# A minibinder against a bacterial DUF1330 protein

The target was a bacterial DUF1330 domain-containing protein. Its site lay mostly on β-strands and included the stretches from Phe36 to Val48 and from Thr91 to Glu99, along with Tyr2, Leu5, Ile52 and Val55.

Target sequence: MYEFLVGLDVSDNEVYSDYRAAMKPILTSYGGEFGFDFIVSEVLRSEVDKPINRVFTIRFPDQSVAENFFTDSEYLKVKEQLFDTAVSHTTIISSYNKEV

Starting minibinder, 94 residues: GKTEIELKLKGKNPSSLLEFAKSLMSPKSANKDEDDEEYSQTFEDENGETFGGAPKRFRNPKGNLMEIPVKLTKDKDGNYILTFKVITRKKKHH

Predicted starting complex, target first:
């Protein structure tokens, strides 16, 4: 599996919840899945000059599938309508291979 | 180039935080002939309790050397605190 560790600056939790619900069927059709998901209590140190208040993992069968998902036209419609409204900034903290 | 991001997660339920800490210690290098190394680190909370993070040095698909050290502690109010740091060192031409 190829996994992303993602930090978000969420400004609207209700719209973000709507985004998660709307994108999940598309994510599943690519064999992707969410992992852990937490509210960030404190940013102790960041060399990224953007806030992070939520951190989560999302994983895919491989990196090329992840690239296809994030450019999928139906996903991009959901992102534009909901994610972009709810999230002020996205930080890809890390990405890596993970044993299945 | 070195970059760092360090975050603190807080909760009353330690099991999900512990599972996340374990998950952060499981990444694998992109190469099959990986040089993954486990380094034992011992972290100590304000109450003297320790949780041994075994941060794993691994290479991501871009060849950058990664470490994700973790610490799970308990504060005075009974909250569990997971602190983790993501360290990325860009691969030089070595």
């Amino acid at each position: 599996m190829y996994e992303f560790l993602v930090g978000l600056d969420v400004s609207d939790n209700e719209v973000y919840s709507d985004y998660r619900a709307a994108m999940k069927p598309i994510l599943t059709s690519y064999g992707g899945e969410f992992g852990f998901d937490f509210i960030v209590s404190e940013v102790l140190r960041s060399e990224v000059d953007k806030p992070i208040n939520r951190v989560f993992t999302i994983r895919f069968p491989d990196q090329s599938v992840a690239e296809n998902f994030f450019t999928d036209s139906e996903y991009l419609k959901v992102k534009e309508q909901l994610f972009d409204t709810a999230v002020s900034h996205t930080t890809i903290i890390s990405s890596y291979n993970k044993e299945v | 180039g070195k970059t760092e991001i360090e975050l603190k997660l807080k909760g009353k339920n330690p099991s999900s935080l512990l599972e996340f800490a374990k998950s952060l210690m499981s990444p694998k290098s992109a190469n099959k002939d990986e040089d993954d190394e486990e380094y034992s680190q011992t972290f100590e909370d304000e109450n003297g309790e320790t949780f041994g993070g075994a941060p794993k040095r691994f290479r991501n698909p871009k060849g950058n050397l990664m470490e994700i050290p973790v610490k799970l502690t308990k504060d005075k109010d009974g909250n569990y605190i997971l602190t983790f740091k993501v360290i990325t060192r860009k691969k030089k031409h070595h």

All structures and binding effects here were computed, and would need experiments to confirm them.

In the starting model, the binder's first strand paired with target residues Ser41 to Glu47 through backbone hydrogen bonds. Its helix lay across the target's Phe36 and Phe38, and its loops reached the target's Tyr2 and Tyr96.

## The first strand and the helix

Step 1 put glutamine in place of Gly11, on the binder's first strand, and serine in place of Thr73, on its fourth. Neither old residue had a lasting contact with the target. The prediction for the pair: binding improved over the starting design. Gln11 rested against the target's Phe38, Ser73 stayed clear of the interface, and binder Lys28 gained packing with target Asn97. Glutamine may have helped by covering the ring or by suiting a strand better than glycine, though the mutations were not tested apart. Both were carried forward.

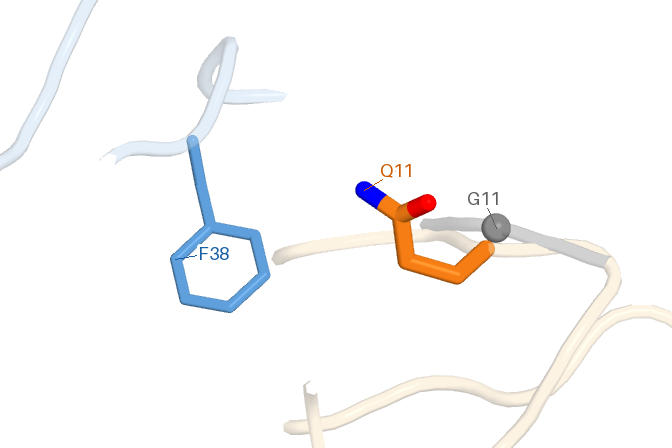
Glutamine in place of Gly11 beside target Phe38, with the old residue in gray, the new one in orange and the target's residues in blue. These views use one predicted model apiece and draw its polar contacts as dashes; the text counts only contacts that most of the models share.

Step 2 put arginine in place of Leu7 and glutamine in place of Leu17. Leu7, on the first strand, had sat among the target's Val40, Val43, Ile52 and Val55, while Leu17, on the helix, had touched target Phe38. The mutations appeared to impair predicted binding severely, and were dropped. The variant could not be placed reliably on the target, so its contacts were unknown. A likely cause was the cost of burying charged or polar groups against hydrophobic side chains.

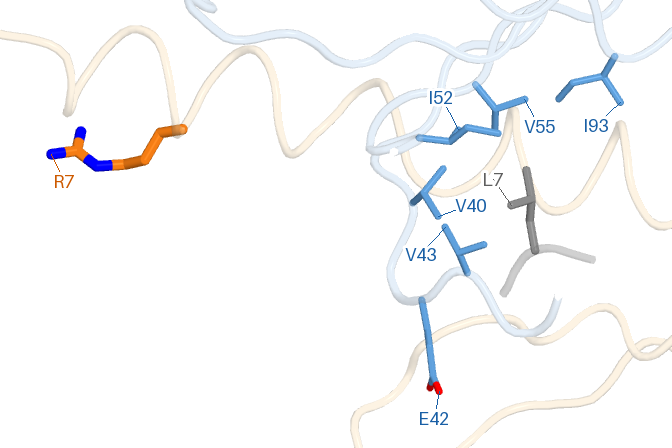
Arginine in place of Leu7, overlaid on the earlier design's pose, with target Val40, Val43, Ile52 and Val55.

Step 3 tried phenylalanine in place of Leu9 and isoleucine in place of Phe20. From the first strand, Leu9 had touched the target's Phe38, Val40 and Val55. From the helix, Phe20 had touched the target's Leu5, Phe36 and Phe38. My reading of the prediction was that the pair weakened binding, and it was not kept. Phe9 added target Ile39, but Ile20 fell short of target Leu5. Binder Leu7 also lost target Ile52, and binder Glu19 and Ser23 lost target Phe36. Moving bulk from helix to strand may have disturbed the fit of both.

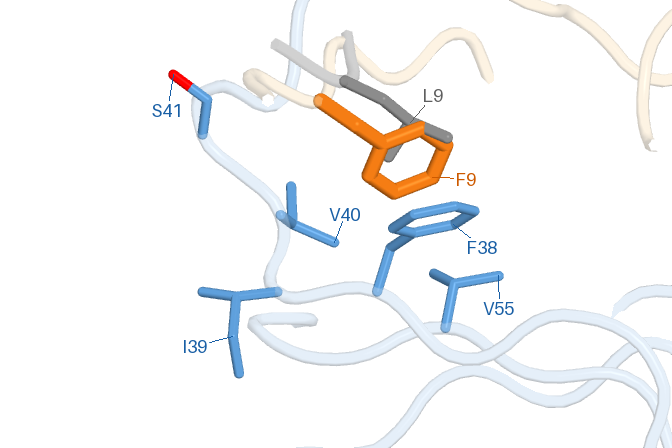
Phenylalanine in place of Leu9, with target Phe38, Ile39, Val40, Ser41 and Val55.

Step 4 put leucine in place of Phe20, in that same aromatic cluster, and methionine in place of Pro61, a loop residue lying against target Tyr2. With these mutations, the predicted affinity fell sharply, and neither was retained. Leu20 kept the target's Phe36 and Phe38 but lost its Leu5. Met61 kept target Tyr2 and added packing and a backbone hydrogen bond with target Ser95, while binder Lys28 lost its packing with target Asn97. I suspected that the missing ring at position 20 outweighed any gain in the loop.

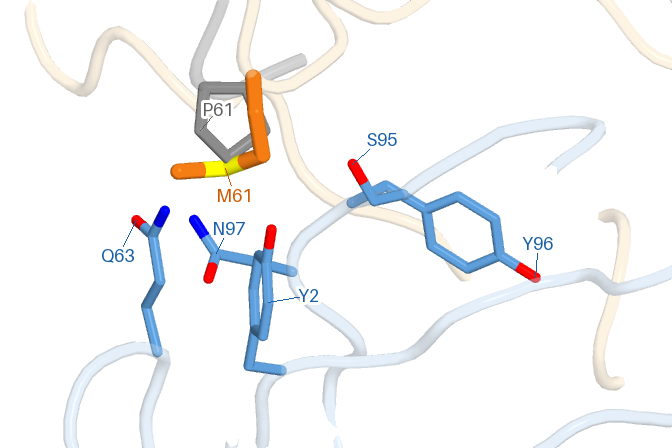
Methionine in place of Pro61, with target Tyr2, Gln63, Ser95, Tyr96 and Asn97.

## Around the paired strands

Step 5 put serine in place of Leu7, which faced the hydrophobic patch around target Val43, and arginine in place of Leu24, a helix residue that had only grazed target Leu5 and Tyr96. Once these mutations were made, the modelled interaction was badly undermined, and they were discarded. No dependable bound arrangement emerged. Serine was probably too small and polar for the patch, and arginine may have brought a charge into nonpolar surroundings.

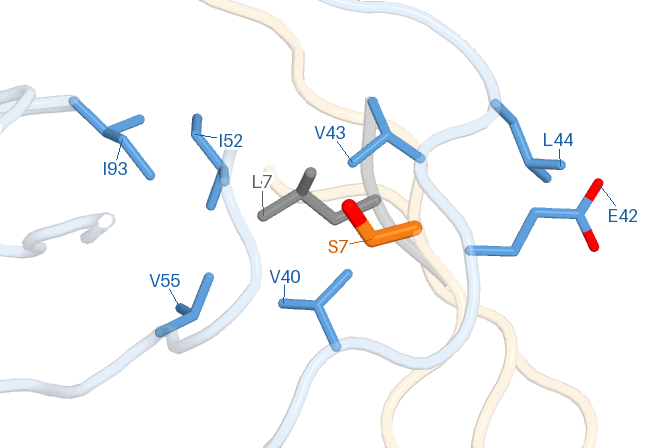
Serine in place of Leu7, with target Val40, Val43, Ile52, Val55 and Ile93.

Step 6 put arginine in place of Ile5 and methionine in place of Leu7. Ile5 had touched target Val48 and Ile93, beside the patch that Leu7 covered. The computed result: binding deteriorated versus the best design so far, which remained that of step 1. Arg5 kept target Ile93 and formed a hydrogen bond with target Ser46, but left Val48. Met7 traded target Val55 for Ile93, and binder Lys8 gained a hydrogen bond to target Ser41. The added polar contacts apparently did not compensate for replacing compact, branched side chains with flexible ones.

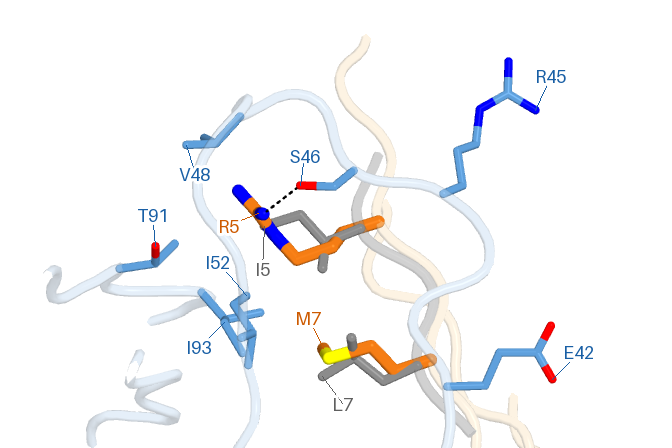
Methionine in place of Leu7 and arginine in place of Ile5, with target Ser46, Val48, Ile52 and Ile93.

Step 7 tried serine in place of Glu6 and tryptophan in place of Phe84. Glu6 had made backbone hydrogen bonds and packing contacts with target Leu44 and Arg45. Phe84, on the fifth strand, had lightly brushed target Leu5 and Val55. The pair appeared to impair computed binding and was set aside. Ser6 kept the backbone bonds but no longer packed with target Leu44, while Trp84 pressed against target Val55. The binder's Leu7, Ser23 and Pro27 lost contacts with the target's Ile52, Lys98 and Tyr96, respectively. The larger ring may have nudged the surfaces apart, or serine may have supported the strand less well.

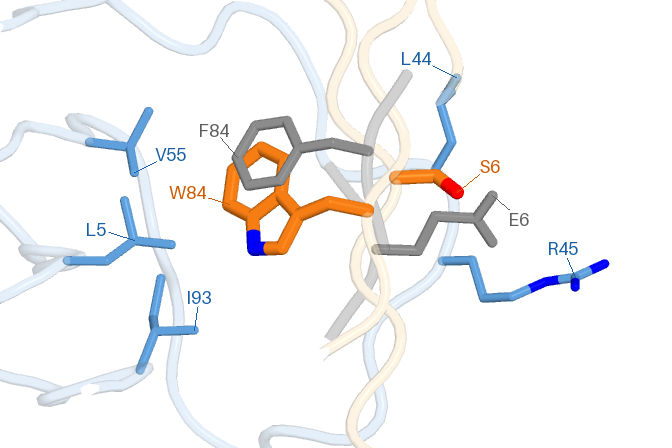
Serine in place of Glu6 and tryptophan in place of Phe84, with target Leu5, Leu44, Arg45, Val55 and Ile93.

## The helix face and the binder's sheet

Step 8 put alanine in place of Glu19, on the helix against target Phe36, and valine in place of Met66, on the fourth strand against target Ser94. My estimate from the prediction was that this strengthened binding, and both mutations were carried forward. Ala19 still met target Phe36, while Val66 only skimmed target Ser94 and Tyr96. Binder Arg59 gained a backbone hydrogen bond with target Asn97, and binder Phe58 reached target Lys98. Meanwhile, binder Ile5 shifted from target Val48 to Ser46, and binder Glu4 lost its salt bridge to target Arg45 and a hydrogen bond to target Glu47. Valine's preference for strands may have steadied the binder's sheet.

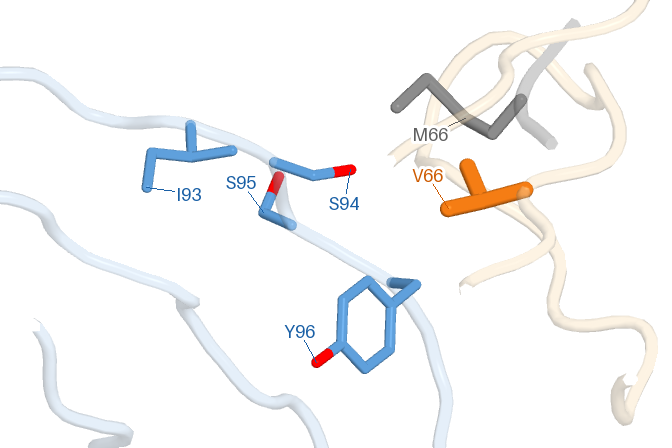
Valine in place of Met66, with target Ile93, Ser94, Ser95 and Tyr96.

Step 9 put glutamate in place of both Gln11, by then only just touching target Phe38, and Ala19, which lay on target Phe36. With these mutations, the predicted affinity stayed about where it was, and the step 8 design was retained. Both glutamates made much the same contacts as their predecessors, and binder Thr83 settled against target Leu44. The two positions were probably exposed enough to tolerate a charge.

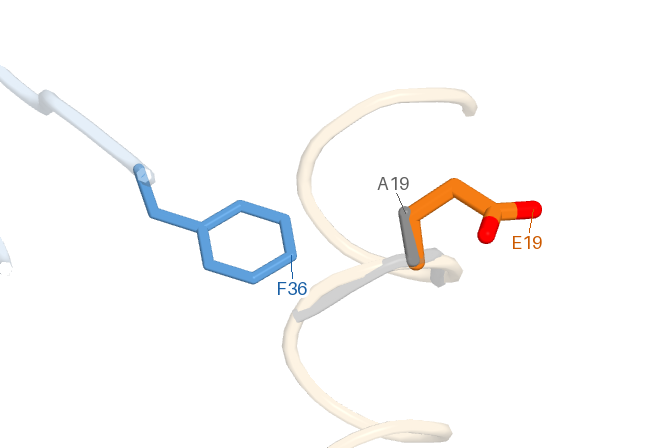
Glutamate in place of Ala19, beside target Phe36.

Step 10 put valine in place of Ser16, on the helix against target Phe38, and methionine back in place of Val66, which had lightly touched target Ser94 and Tyr96. Once this was done, the predicted interaction was undermined, and the pair was dropped. Val16 reached both target Phe36 and Phe38, and Met66 returned to target Ser94. The contact shifts of step 8 were reversed, including the bond between binder Arg59 and target Asn97. This suggested an advantage for Val66, although valine's poor fit in helices could also have counted against Val16.

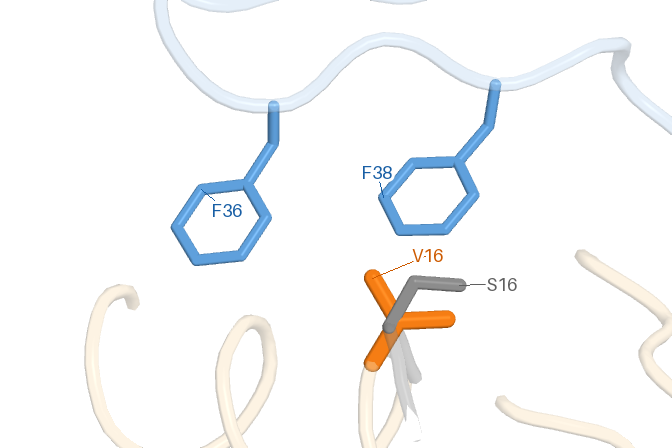
Valine in place of Ser16, with target Phe36 and Phe38.

Step 11 put isoleucine in place of Phe20, then lying on target Phe36 and Phe38, and serine in place of Thr83, a fifth-strand residue at the edge of target Leu44. The prediction: binding deteriorated greatly versus the best design so far, so neither was kept. The new residues had the same partners as the old. However, binder Leu7 lost target Val40 and Val55, even as binder Glu4 and Ile5 regained their starting contacts. Every variant lacking Phe20 had fared worse, which suggested that its ring helped seat the binder, though it was never mutated alone.

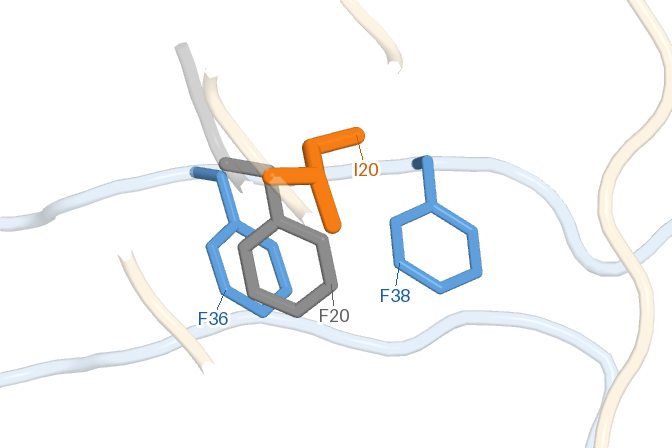
Isoleucine in place of Phe20, with target Phe36 and Phe38.

Step 12 put isoleucine in place of Pro55 and alanine in place of Pro69, on the third and fourth strands. Neither proline had made a persistent contact with the target. The mutations appeared to improve predicted binding, and both were carried forward. The new residues also stayed off the target. Binder Leu7 gained target Ile52, and binder Glu4 recovered its salt bridge to target Arg45 and its hydrogen bond to target Glu47, while the contacts gained in step 8 disappeared. The contacts alone did not explain the result. Proline lacks a backbone amide hydrogen, so replacing it may have allowed a more regular sheet.

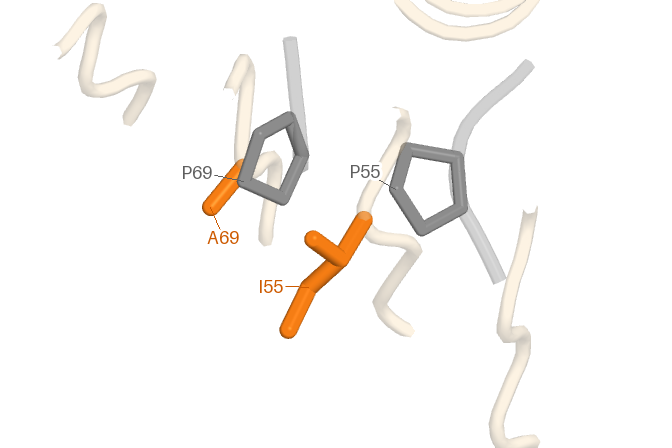
Isoleucine in place of Pro55 and alanine in place of Pro69, with no target residue near enough to be drawn.

## The loop near target Tyr2 and the rim

Step 13 tried tyrosine in place of Lys10, a first-strand residue in faint contact with target Ser41, and leucine in place of Pro61, next to target Tyr2. My reading of the computation was that binding was essentially unchanged, and the step 12 design stayed. Tyr10 lay against target Ser41 and made a backbone hydrogen bond to it. Leu61 touched target Gln63 as well as Tyr2. These contacts were perhaps too exposed to add much.

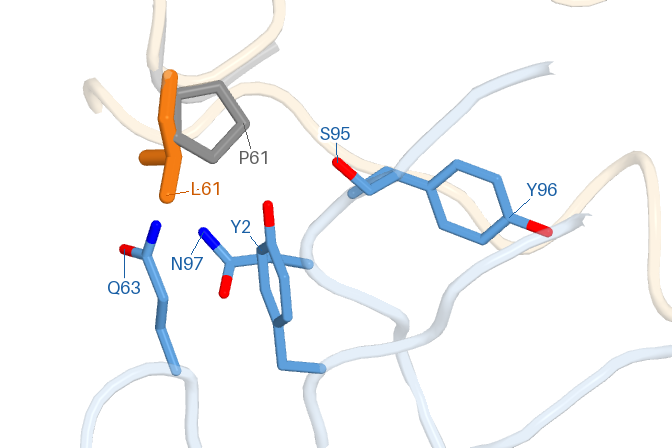
Leucine in place of Pro61, with target Tyr2, Gln63, Ser95, Tyr96 and Asn97.

Step 14 put threonine in place of Ser15 and glutamine in place of Ser16. Of these helix residues, only Ser16 had consistently touched the target, at Phe38. With the pair, the expected affinity stayed roughly level, and it was not adopted. Thr15 remained off the interface and Gln16 kept the contact with target Phe38, so the extra length apparently found nothing more to grip.

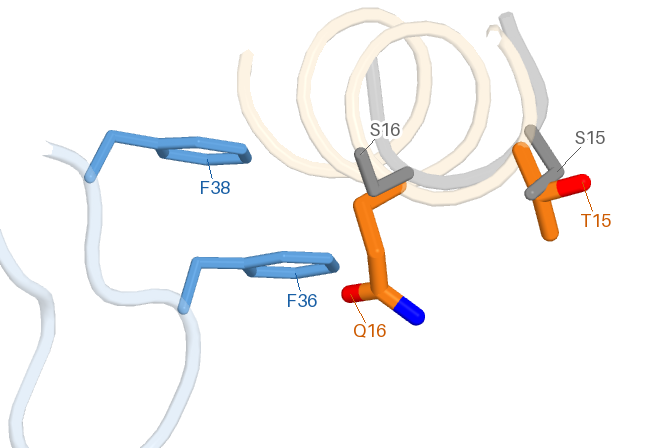
Glutamine in place of Ser16 and threonine in place of Ser15, with target Phe36 and Phe38.

Step 15 put glutamate in place of Ala19, against target Phe36, and asparagine in place of Lys62, a loop residue with no regular target partner. Once these mutations were made, the modelled interaction was preserved much as in the best design so far, which was retained. Glu19 kept target Phe36, and Asn62 grazed target Tyr2, Gln63 and Ser95. Binder Asn60 bonded to the backbone of target Ser95 and, with binder Pro61, met target Tyr96, while binder Leu24 lost target Leu5. The gains and the loss may have cancelled.

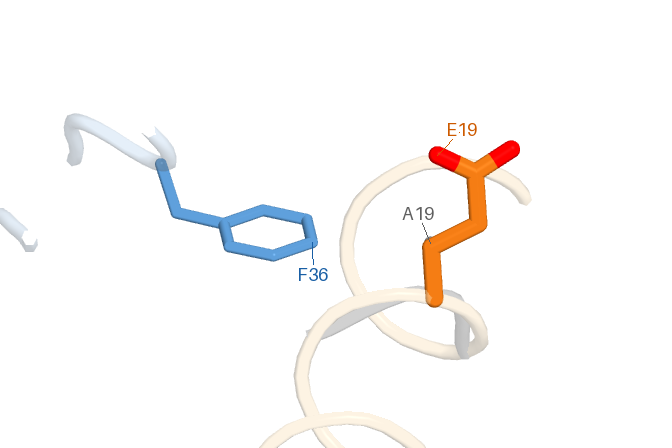
Glutamate in place of Ala19, shown with target Phe36.

Step 16 put phenylalanine in place of Ala19 and isoleucine in place of Pro61, which had touched target Phe36 and Tyr2, respectively. The computed result: binding held about steady versus the best design so far, and the pair was not taken up. Each new side chain kept the same partner, suggesting that extra hydrophobic bulk had little more to bury there.

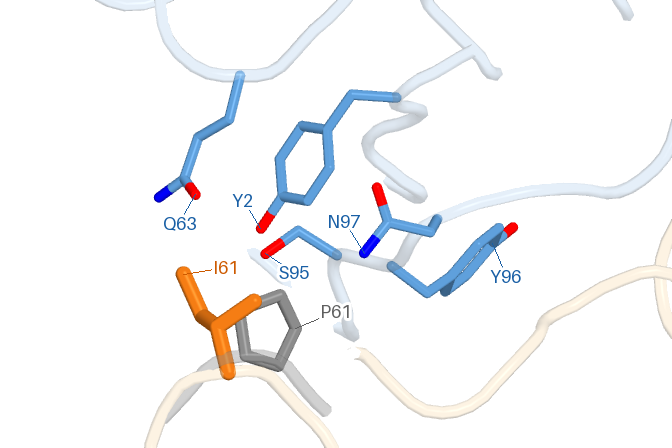
Isoleucine in place of Pro61, with target Tyr2, Gln63, Ser95, Tyr96 and Asn97.

## The whole interface

The best design overall came from step 12 and was predicted to bind far better than the start. It carried Gln11, Ala19, Ile55, Val66, Ala69 and Ser73.

Final sequence: GKTEIELKLKQKNPSSLLAFAKSLMSPKSANKDEDDEEYSQTFEDENGETFGGAIKRFRNPKGNLVEIAVKLSKDKDGNYILTFKVITRKKKHH

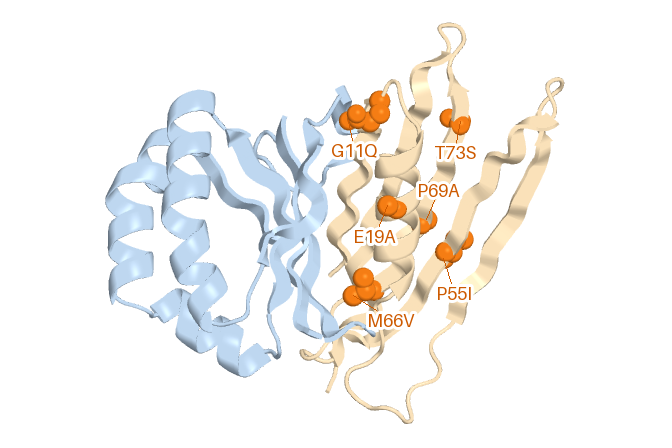
The final complex, with the target in pale blue, the binder in pale orange and the side chains that differ from the start as orange spheres.

The predictions favored a binder strand paired with target Ser41 to Glu47, presenting branched hydrophobic side chains at binder positions 5, 7 and 9. They also favored an aromatic ring at binder position 20, against target Phe36 and Phe38, with leucines retained at 17 and 24. Every variant that replaced binder Leu7 or Phe20 fared worse, even with another hydrophobic residue. Because mutations came in pairs, these individual preferences remained inferences.

Behind the interface, the predictions favored binder strands without the prolines at 55 and 69, and probably with valine at 66 and a side chain at 11. Binder position 19 accepted alanine, glutamate or phenylalanine, and 61 accepted proline, leucine or isoleucine, so enlarging these rim residues offered little. The changes to avoid, on these predictions, were charged or polar residues on the hydrophobic face, tryptophan at binder position 84 together with serine at 6, and any trade of central packing for extra contacts at the edge.